Mutating a minibinder against epoxyqueuosine reductase

The starting design is a 72-residue minibinder that sets a β-sheet, several loops and a helix against epoxyqueuosine reductase from Methanosarcinales. All structures and the direction of every binding change are computational predictions, unconfirmed by measurement.

Target sequence, possibly one domain of the protein: MSRSLTDDLKRYVERLNCDLLGIGRVNGSAVVVCGLRISDSVIDDAPSDEYYNLVITSSRMLDEIADRIEKFIVKRGYSARAMPASLEEGFSHRVAAASAGLGFIGRSGLLITEFGPRVRLASVLTDAPLICEGSEKSIHRDCLECGLCIESCPAGAISEKGFDRTACEFYNNVVLAEGKRYGACGICVKVCPCRREKPKSSQF

Starting binder sequence: MRLRGFRVRVDREEGVLEFRNVFSGRKVILVLPPDDDVVEAYIVTRDGVRKFPSNPKVNRKLLKLFRRRLRR

The predicted pose of the binder on its target:
């Protein structure tokens, strides 16, 4: 039995040292999602210059990972588009990751993975016939609804109604940035205590 | 003009700065009332207008922004 394209892709991505990998579906297209874990010591000190530097460097790493995945798929005769790790209108890495079974969207609008929200994501859209893994039924812990993200957000961007991206972007890019290209707040990531429990290893 | 993903409009007569998100078109409106040193910031949403949270540190940054934009 020959190996599937999905298995070949997963084996390839293992060499890229991602902390998370999943394959989901967005608007009928397959999406490959990878994640890099944020160091606890860096995010616990956010907002900070160290966290800002992490956002910059991890964005470059994620863009490189996505580019390599895109090229892997294109070399095999399919179309693919790497989605930028930084802000991208019309596309949500977190929604894509949820469709790939990597976690759920919390009250804050963050993806809650086995590492909680302390991840950064890369996504590649493709027409390749990949096997999607969007199992959401193995999640045994949901958002705690504790309100820490709501209470802690300096932009007032998180409420019972959801996440206000414009408020968050205004705070980060106009208020917090102070001479930098943009700010890196990180408070909602820092304060959230939620994490998804791993599926039991005996599942089958 | 863009400022980190926002287009800025200045109304010198009313003391208003309007920041429009270049992608979504949503607005943040800053007002500095006459004879005041506290900037009021408002986010325009589908459900209306709500006040952006402020404190002395945020206000100092917004005042500095006002001074740079309205002095022209």
């Amino acid at each position: 039995m020959s190996r599937s394209l999905t298995d070949d892709l997963k084996r390839y991505v293992e060499r890229l040292n991602c902390d998370l990998l999943g394959i989901g579906r967005v608007n009928g297209s397959a999406v490959v999602v990878c994640g890099l874990r944020i160091s606890d010591s860096v995010i616990d000190d956010a907002p900070s210059d160290e966290y800002y530097n992490l956002v910059i460097t991890s964005s470059r790493m994620l863009d490189e990972i996505a580019d390599r995945i895109e090229k892997f798929i294109v070399k095999r005769g399919y179309s693919a588009r790497a989605m930028p790790a930084s802000l991208e209108e019309g596309f949500s890495h977190r929604v894509a990751a949820a469709s790939a079974g990597l976690g759920f969207i919390g009250r804050s609008g963050l993806l809650i993975t086995e590492f909680g929200p302390r991840v950064r994501l890369a996504s590649v859209l493709t027409d390749a016939p990949l096997i999607c893994e969007g199992s959401e039924k193995s999640i045994h812990r949901d958002c705690l609804e504790c309100g820490l993200c709501i209470e802690s957000c300096p932009a007032g961007a998180i409420s019972e109604k959801g996440f206000d991206r414009t408020a968050c972007e205004f705070y980060n890019n106009v208020v917090l940035a102070e001479g930098k290209r943009y700010g890196a707040c990180g408070i909602c990531v820092k304060v959230c205590p939620c994490r998804r429990e791993k599926p039991k290893s005996s599942q089958f | 003009m863009r400022l980190r993903g926002f287009r800025v409009r200045v109304d010198r007569e009313e003391g208003v700065l309007e920041f429009r998100n270049v992608f979504s078109g949503r607005k943040v409106i800053l007002v500095l009332p006459p004879d005041d040193d506290v900037v009021e910031a408002y986010i325009v949403t589908r459900d209306g207008v709500r006040k952006f949270p402020s404190n002395p540190k945020v206000n100092r940054k917004l005042l500095k922004l006002f001074r740079r934009r309205l002095r022209r």

The binder sits mainly on a helical stretch of the target, from Arg165 to Val175. Binder residues Phe6, Phe19, Val28 and Leu30 on the strands, Phe52 in a loop and Leu62 on the helix gather around target Phe170. Nearby, binder Arg4 reaches target Asn173, and binder Asp47, Arg50 and Lys61 form salt bridges with target Lys161, Asp164 and Glu178, respectively. Below, all residues numbered up to 72 are the binder's, and higher numbers are the target's. Each design is built from and compared with the incumbent, the best so far, which is initially the starting design.

Design 1. Thr45Asp/Asp47Tyr ranks lower, and the incumbent stays. Both are loop positions: Thr45 grazes target Asp164, and Asp47 pairs with target Lys161. The mutant cannot be placed reliably. Setting one acid beside another and removing a salt bridge are both plausible costs, but they are not tested separately.

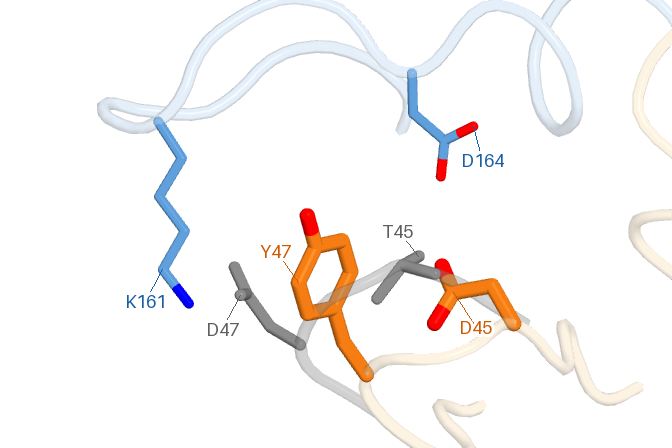
Thr45Asp/Asp47Tyr near target Lys161 and Asp164, with old side chains in gray, new ones in orange and target residues in blue. In every panel, a dashed line is a polar contact in that particular model; a bond that most other predictions lack is treated as absent in the text.

Design 2. Arg4Phe/Phe6Gln/Val58Leu/Leu62Ile gives a large predicted loss, with no dependable binding geometry. In the incumbent, loop residue Arg4 hydrogen-bonds to the target backbone at Lys180 and Arg181, which a phenylalanine side chain cannot do. Phe6, on the first strand, covers target Thr166, Glu169, Phe170 and Val174, a largely greasy surface that probably suits glutamine poorly. The helix mutations also reshape the side chains facing target Val175 and Phe170, so the blame cannot be assigned.

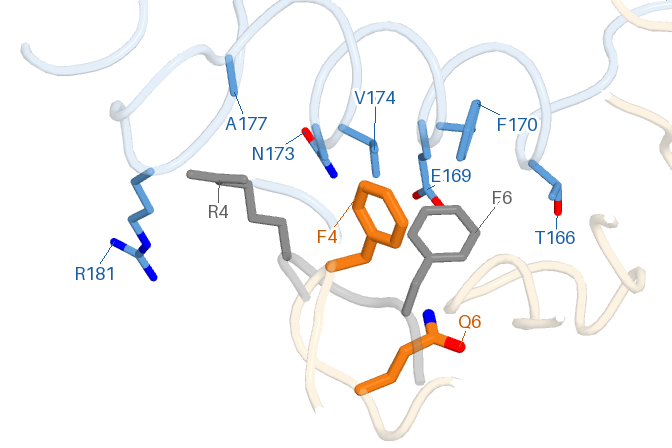
Arg4Phe and Phe6Gln laid onto the incumbent's pose, with target residues including Phe170, Asn173, Val174 and Arg181.

Design 3. With Phe6Arg alone, the modelled interface deteriorates sharply, and the binder's placement becomes uncertain. Arginine might seem a partner for target Glu169, but the ring it replaces also lies against Phe170 and Val174. The likely reading is that this position needs nonpolar coverage far more than a possible charge pair.

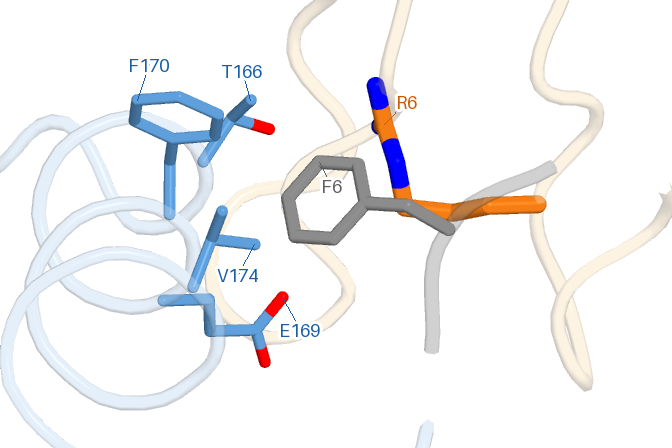
Phe6Arg laid onto the incumbent's pose, beside target Thr166, Glu169, Phe170 and Val174.

Design 4. Phe23Arg is a predicted gain and becomes the incumbent. The old ring, in a loop, only brushes target Glu89. Arginine rests against that glutamate and forms a salt bridge with Glu169. A positive side chain appears to suit this acidic edge well enough to offset the like charge of nearby target Arg165.

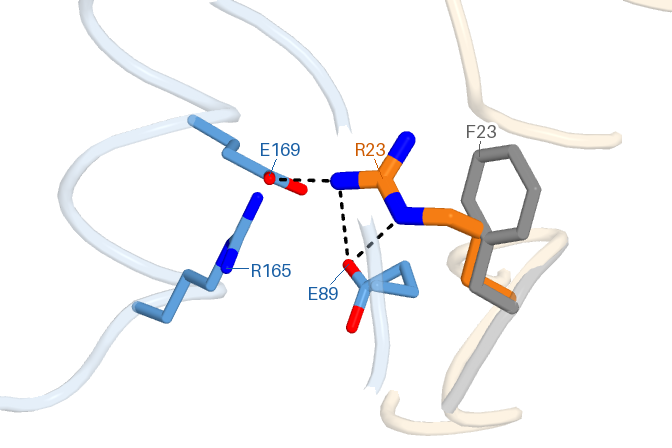
Phe23Arg with target Glu89, Arg165 and Glu169.

Design 5. Arg4Asn/Phe6Ile/Arg26Pro/Ile43Val is expected to hurt badly, and no trustworthy pose emerges. Asparagine shortens the reach toward target Arg181, isoleucine removes the ring beside Phe170, and valine trims the fourth-strand side chain touching Ala167. Proline removes the salt bridge that Arg26 makes with target Asp164 in the incumbent, and may distort the third strand. Any of these could contribute.

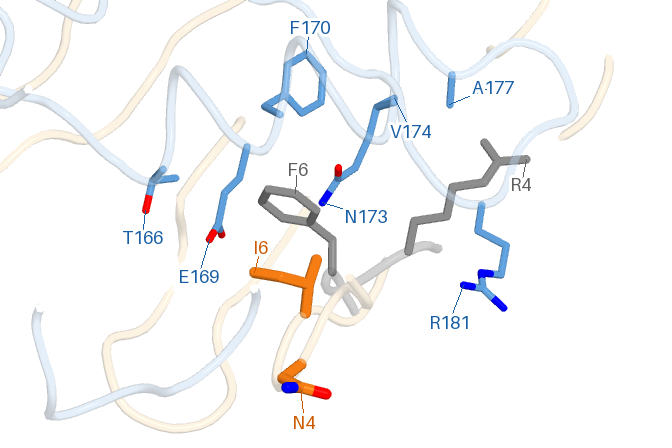
Arg4Asn and Phe6Ile laid onto the incumbent's pose, with target residues including Thr166, Phe170, Asn173 and Val174.

Design 6. Arg26Asp/Val58Ile ranks higher, and both mutations are carried forward. Position 26 gives up its salt bridge and puts a like charge near target Asp164, yet gains a hydrogen bond to Thr166. Binder Asn21 and Ser24 now also hydrogen-bond to that threonine. On the helix, the larger Ile58 keeps target Val175 and reaches Tyr171. The polar network, the extra nonpolar contact or both may outweigh the lost charge pair.

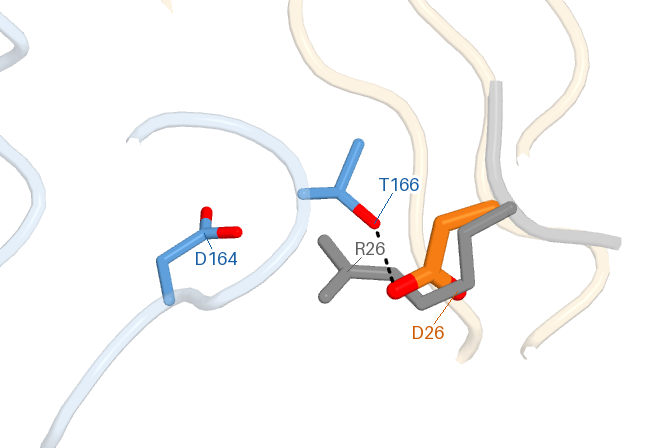
Arg26Asp with target Asp164 and Thr166.

Design 7. Leu62Val brings a large predicted loss. Leucine extends from the binder helix to target Phe170, whereas valine holds no consistent contact with the target. The shorter side chain probably leaves a gap beside the ring, and its β-branching is also less favorable in a helix.

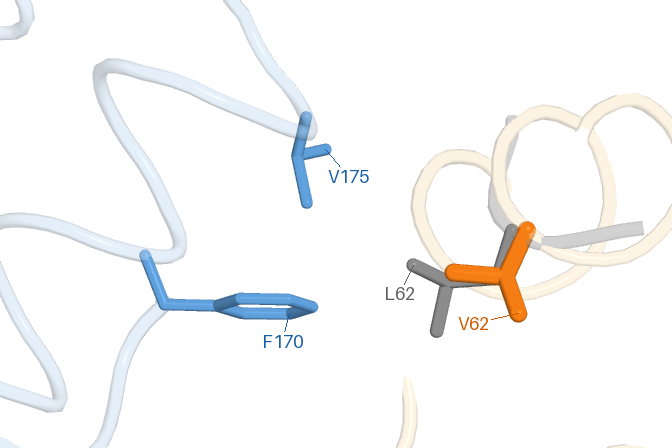
Leu62Val with target Phe170 and Val175.

Design 8. Val28Thr/Phe52Leu ranks far below the incumbent. Thr28, on the third strand, still meets target Phe170, though it brings a hydroxyl to a nonpolar contact. Phe52 spans target Ala155, Phe170 and Tyr171, while leucine only skims Ala155 and Ala167. Losing the aromatic contacts is the more visible explanation, but the threonine may share the cost.

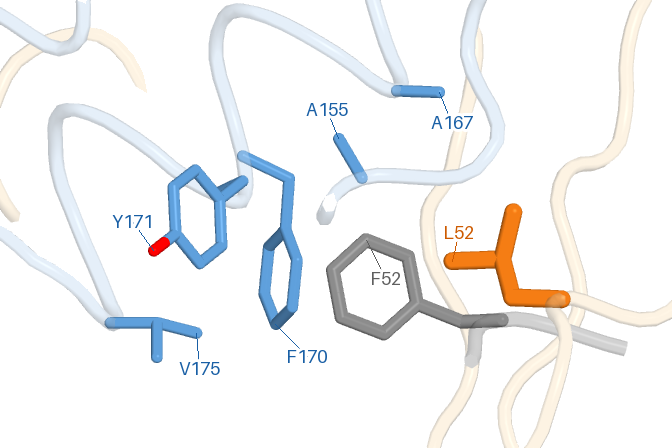
Phe52Leu with target Ala155, Ala167, Phe170, Tyr171 and Val175.

Design 9. The modelled interface deteriorates with Phe6Trp/Lys61Arg. Tryptophan keeps target Glu169, Phe170 and Val174 but leaves Thr166. On the helix, Arg61 retains Val175 without lysine's salt bridge to Glu178. Hydrogen bonds from binder Asn21 and Ser24 to Thr166 disappear, as does the Arg4 backbone bond to Asn173. The bulkier ring may shift its neighbors, although neither mutation is isolated.

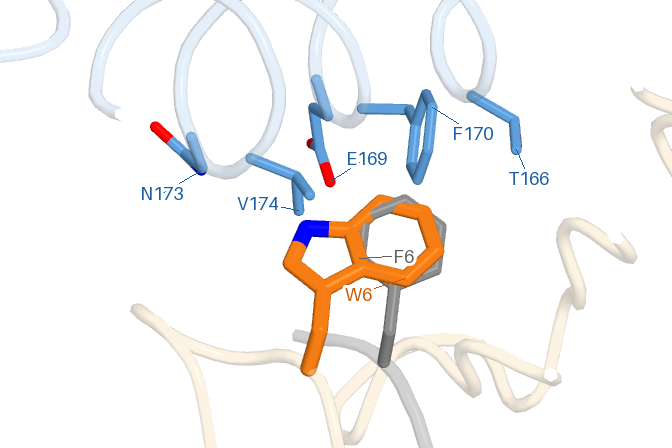
Phe6Trp with target Thr166, Glu169, Phe170, Asn173 and Val174.

Design 10. Leu3Phe/Arg4Asn/Phe6Tyr/Arg23Glu is expected to hurt. Phe3, in the opening loop, keeps target Val174, and Asn4 still hydrogen-bonds to the target backbone while losing Ala177. Tyr6 bonds to the Phe170 backbone but lets go of Thr166 and Glu169. Glu23 forfeits the Glu169 salt bridge and puts negative charge beside Glu89. Binder Ile43 gains contact with Thr166, but Asn21 and Ser24 lose their bonds to it. The charge reversal is a reasonable suspect among several.

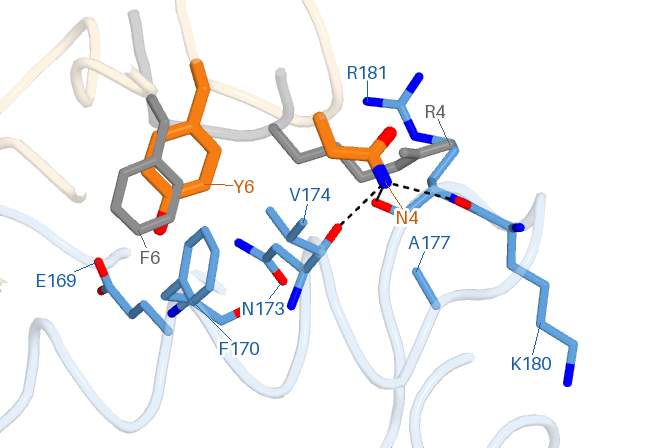
Arg4Asn and Phe6Tyr with target residues including Phe170, Asn173, Val174, Lys180 and Arg181.

Design 11. Leu30Phe produces a large predicted loss. Both side chains touch target Phe170 from the third strand, and the one contact lost is between binder Phe52 and target Tyr171. Crowding within the nonpolar cluster is possible, but the contacts do not account for the size of the drop.

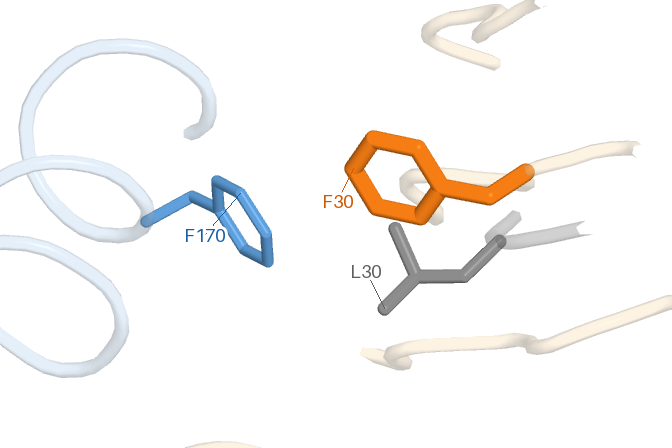
Leu30Phe with target Phe170.

Design 12. Arg23Asn/Phe52Arg ranks much lower, and the complex cannot be modelled with confidence. Asparagine lacks the charge to form a salt bridge with target Glu169. Arginine at 52 replaces a ring nestled against Ala155, Phe170 and Tyr171, where a charge would probably be costly to bury. Their separate effects are unknown.

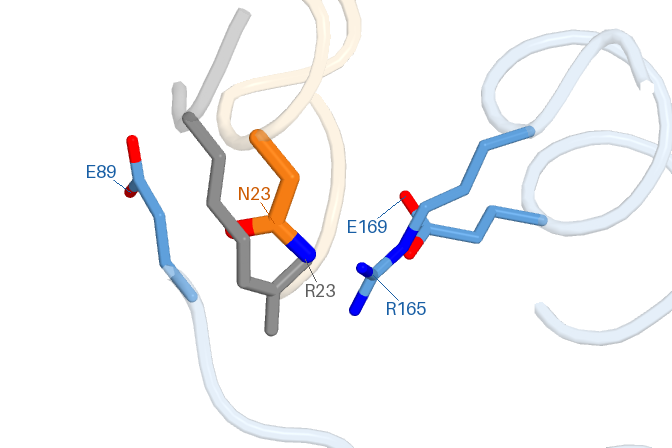
Arg23Asn laid onto the incumbent's pose, beside target Glu89, Arg165 and Glu169.

Design 13. Phe19Arg is expected to hurt severely, leaving the binding mode unresolved. From the second strand, Phe19 lies against target Phe170 and Val174. Neither offers a charged partner, so arginine presumably sacrifices hydrophobic contact and gets little in return, much as at position 6.

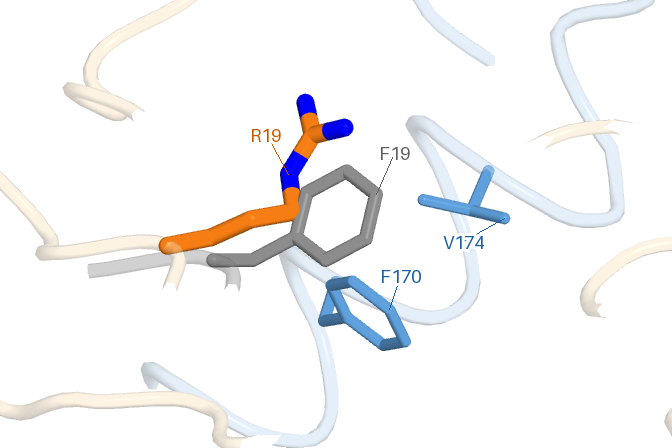
Phe19Arg with target Phe170 and Val174.

Design 14. The modelled interface improves with Leu3Tyr/Val31Lys/Ile43Leu/Lys61Arg, which becomes the incumbent. Tyr3 keeps target Val174, and third-strand position 31 has no lasting target contact before or after. Leu43 meets Thr166 in place of Ala167. Arg61 trades the Glu178 salt bridge for a hydrogen bond to the Val174 backbone, while touching Val175 and Glu178. Binder Arg4 gains Tyr182 but loses its bond to the Lys180 backbone, and Leu30 leaves Phe170. No single mutation can take the credit, and Lys61Arg also appears in the lower-ranked design 9.

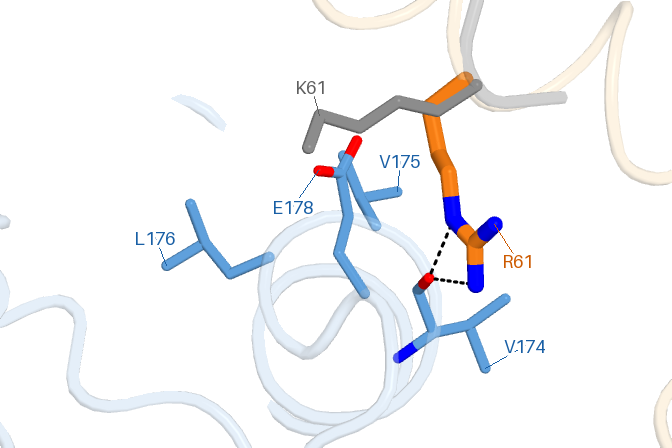
Lys61Arg with target Val174, Val175, Leu176 and Glu178.

Design 15. Arg4Glu/Phe19Gln gives a steep predicted loss and no reliable placement. The incumbent's Arg4 lies along target Asn173 and Tyr182, and glutamate both shortens it and reverses its charge. Glutamine puts a polar amide where Phe19 covers Phe170 and Val174. This fits a need for a nonpolar residue at 19, though the two mutations are confounded.

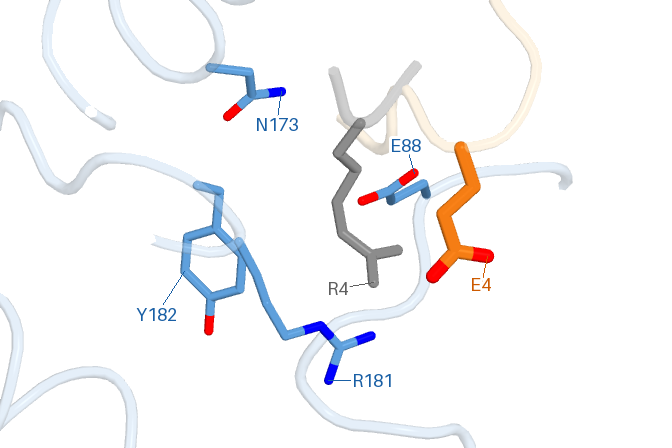
Arg4Glu laid onto the incumbent's pose, beside target Glu88, Asn173, Arg181 and Tyr182.

Design 16. Tyr3Phe/Asp26Glu/Phe52Met/Leu65Asp ranks lower. Phe3 and Glu26 preserve their predecessors' contacts. Met52 holds target Ala155 and Phe170 but loses Ala167 and Tyr171, and Asp65 drops the helix's faint contact with Val174. Binder Arg4 leaves Tyr182 and gains hydrogen bonds to the target backbone, while Phe6 leaves Thr166 and the salt bridge from Arg50 to target Asp164 breaks. Thinner nonpolar coverage and the lost charge pair may both matter.

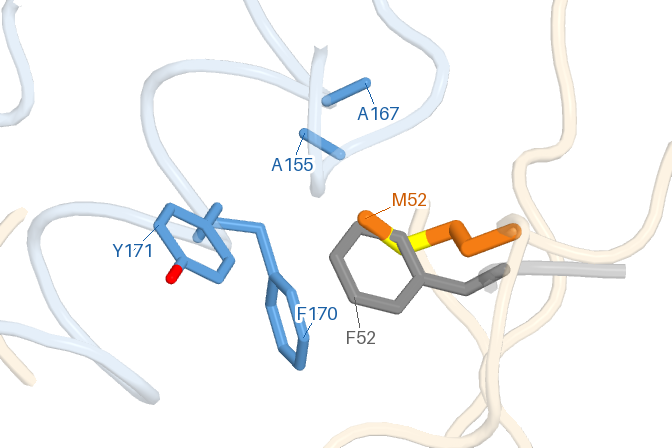
Phe52Met with target Ala155, Ala167, Phe170 and Tyr171.

Design 17. Phe52Trp is a predicted loss. Tryptophan keeps target Ala155, Ala167, Phe170 and Tyr171 and adds a hydrogen bond to the Ala155 backbone. Binder Leu30 regains Phe170, and Arg4 exchanges its Tyr182 contact for bonds to the Asn173 and Lys180 backbone. These contacts do not explain the result, though the larger ring may fit with some strain.

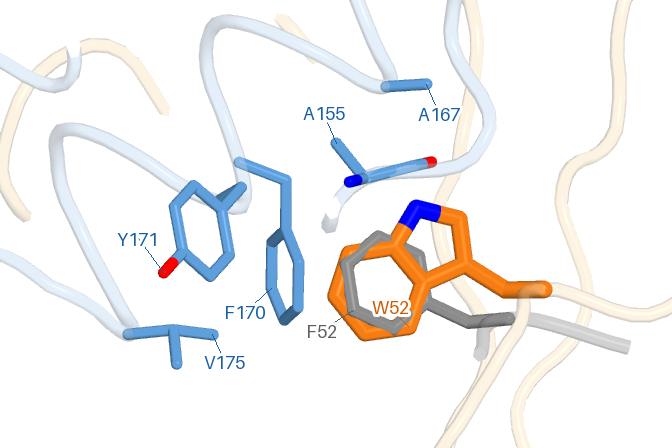
Phe52Trp with target Ala155, Ala167, Phe170, Tyr171 and Val175.

The best overall is design 14, which ranks far above the start and has a confidently predicted interface. It carries Leu3Tyr/Phe23Arg/Arg26Asp/Val31Lys/Ile43Leu/Val58Ile/Lys61Arg.

Final binder sequence: MRYRGFRVRVDREEGVLEFRNVRSGDKVILKLPPDDDVVEAYLVTRDGVRKFPSNPKINRRLLKLFRRRLRR

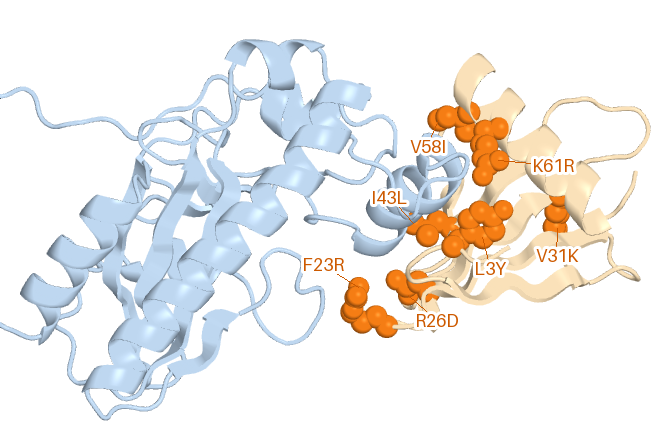
The whole final complex, with the target in pale blue, the binder in pale orange and side chains that differ from the start as orange spheres.

The predictions favor a closely fitted nonpolar cluster around target Phe170, Tyr171 and Val174, with phenylalanine at binder positions 6, 19 and 52, leucine at 30 and 62, and valine at 28. Single mutations support this at all but position 28. Size appears to matter in both directions, since valine at 62, phenylalanine at 30 and tryptophan at 52 each rank lower.

Around that cluster, the predictions favor arginine at 23, facing target Glu169, the only gain traced to a single mutation. The best model also has Asn21, Ser24 and Asp26 hydrogen-bonding to target Thr166, Ile58 against Tyr171, Arg61 at the Val174 backbone, Arg4 along Asn173 and Arg50 paired with Asp164, though none of these is tested alone. The models argue against charged or polar replacements for the central rings, against an acid facing target Glu89 (tried only in combination), and against assuming that an added hydrogen bond or a larger ring makes a better design.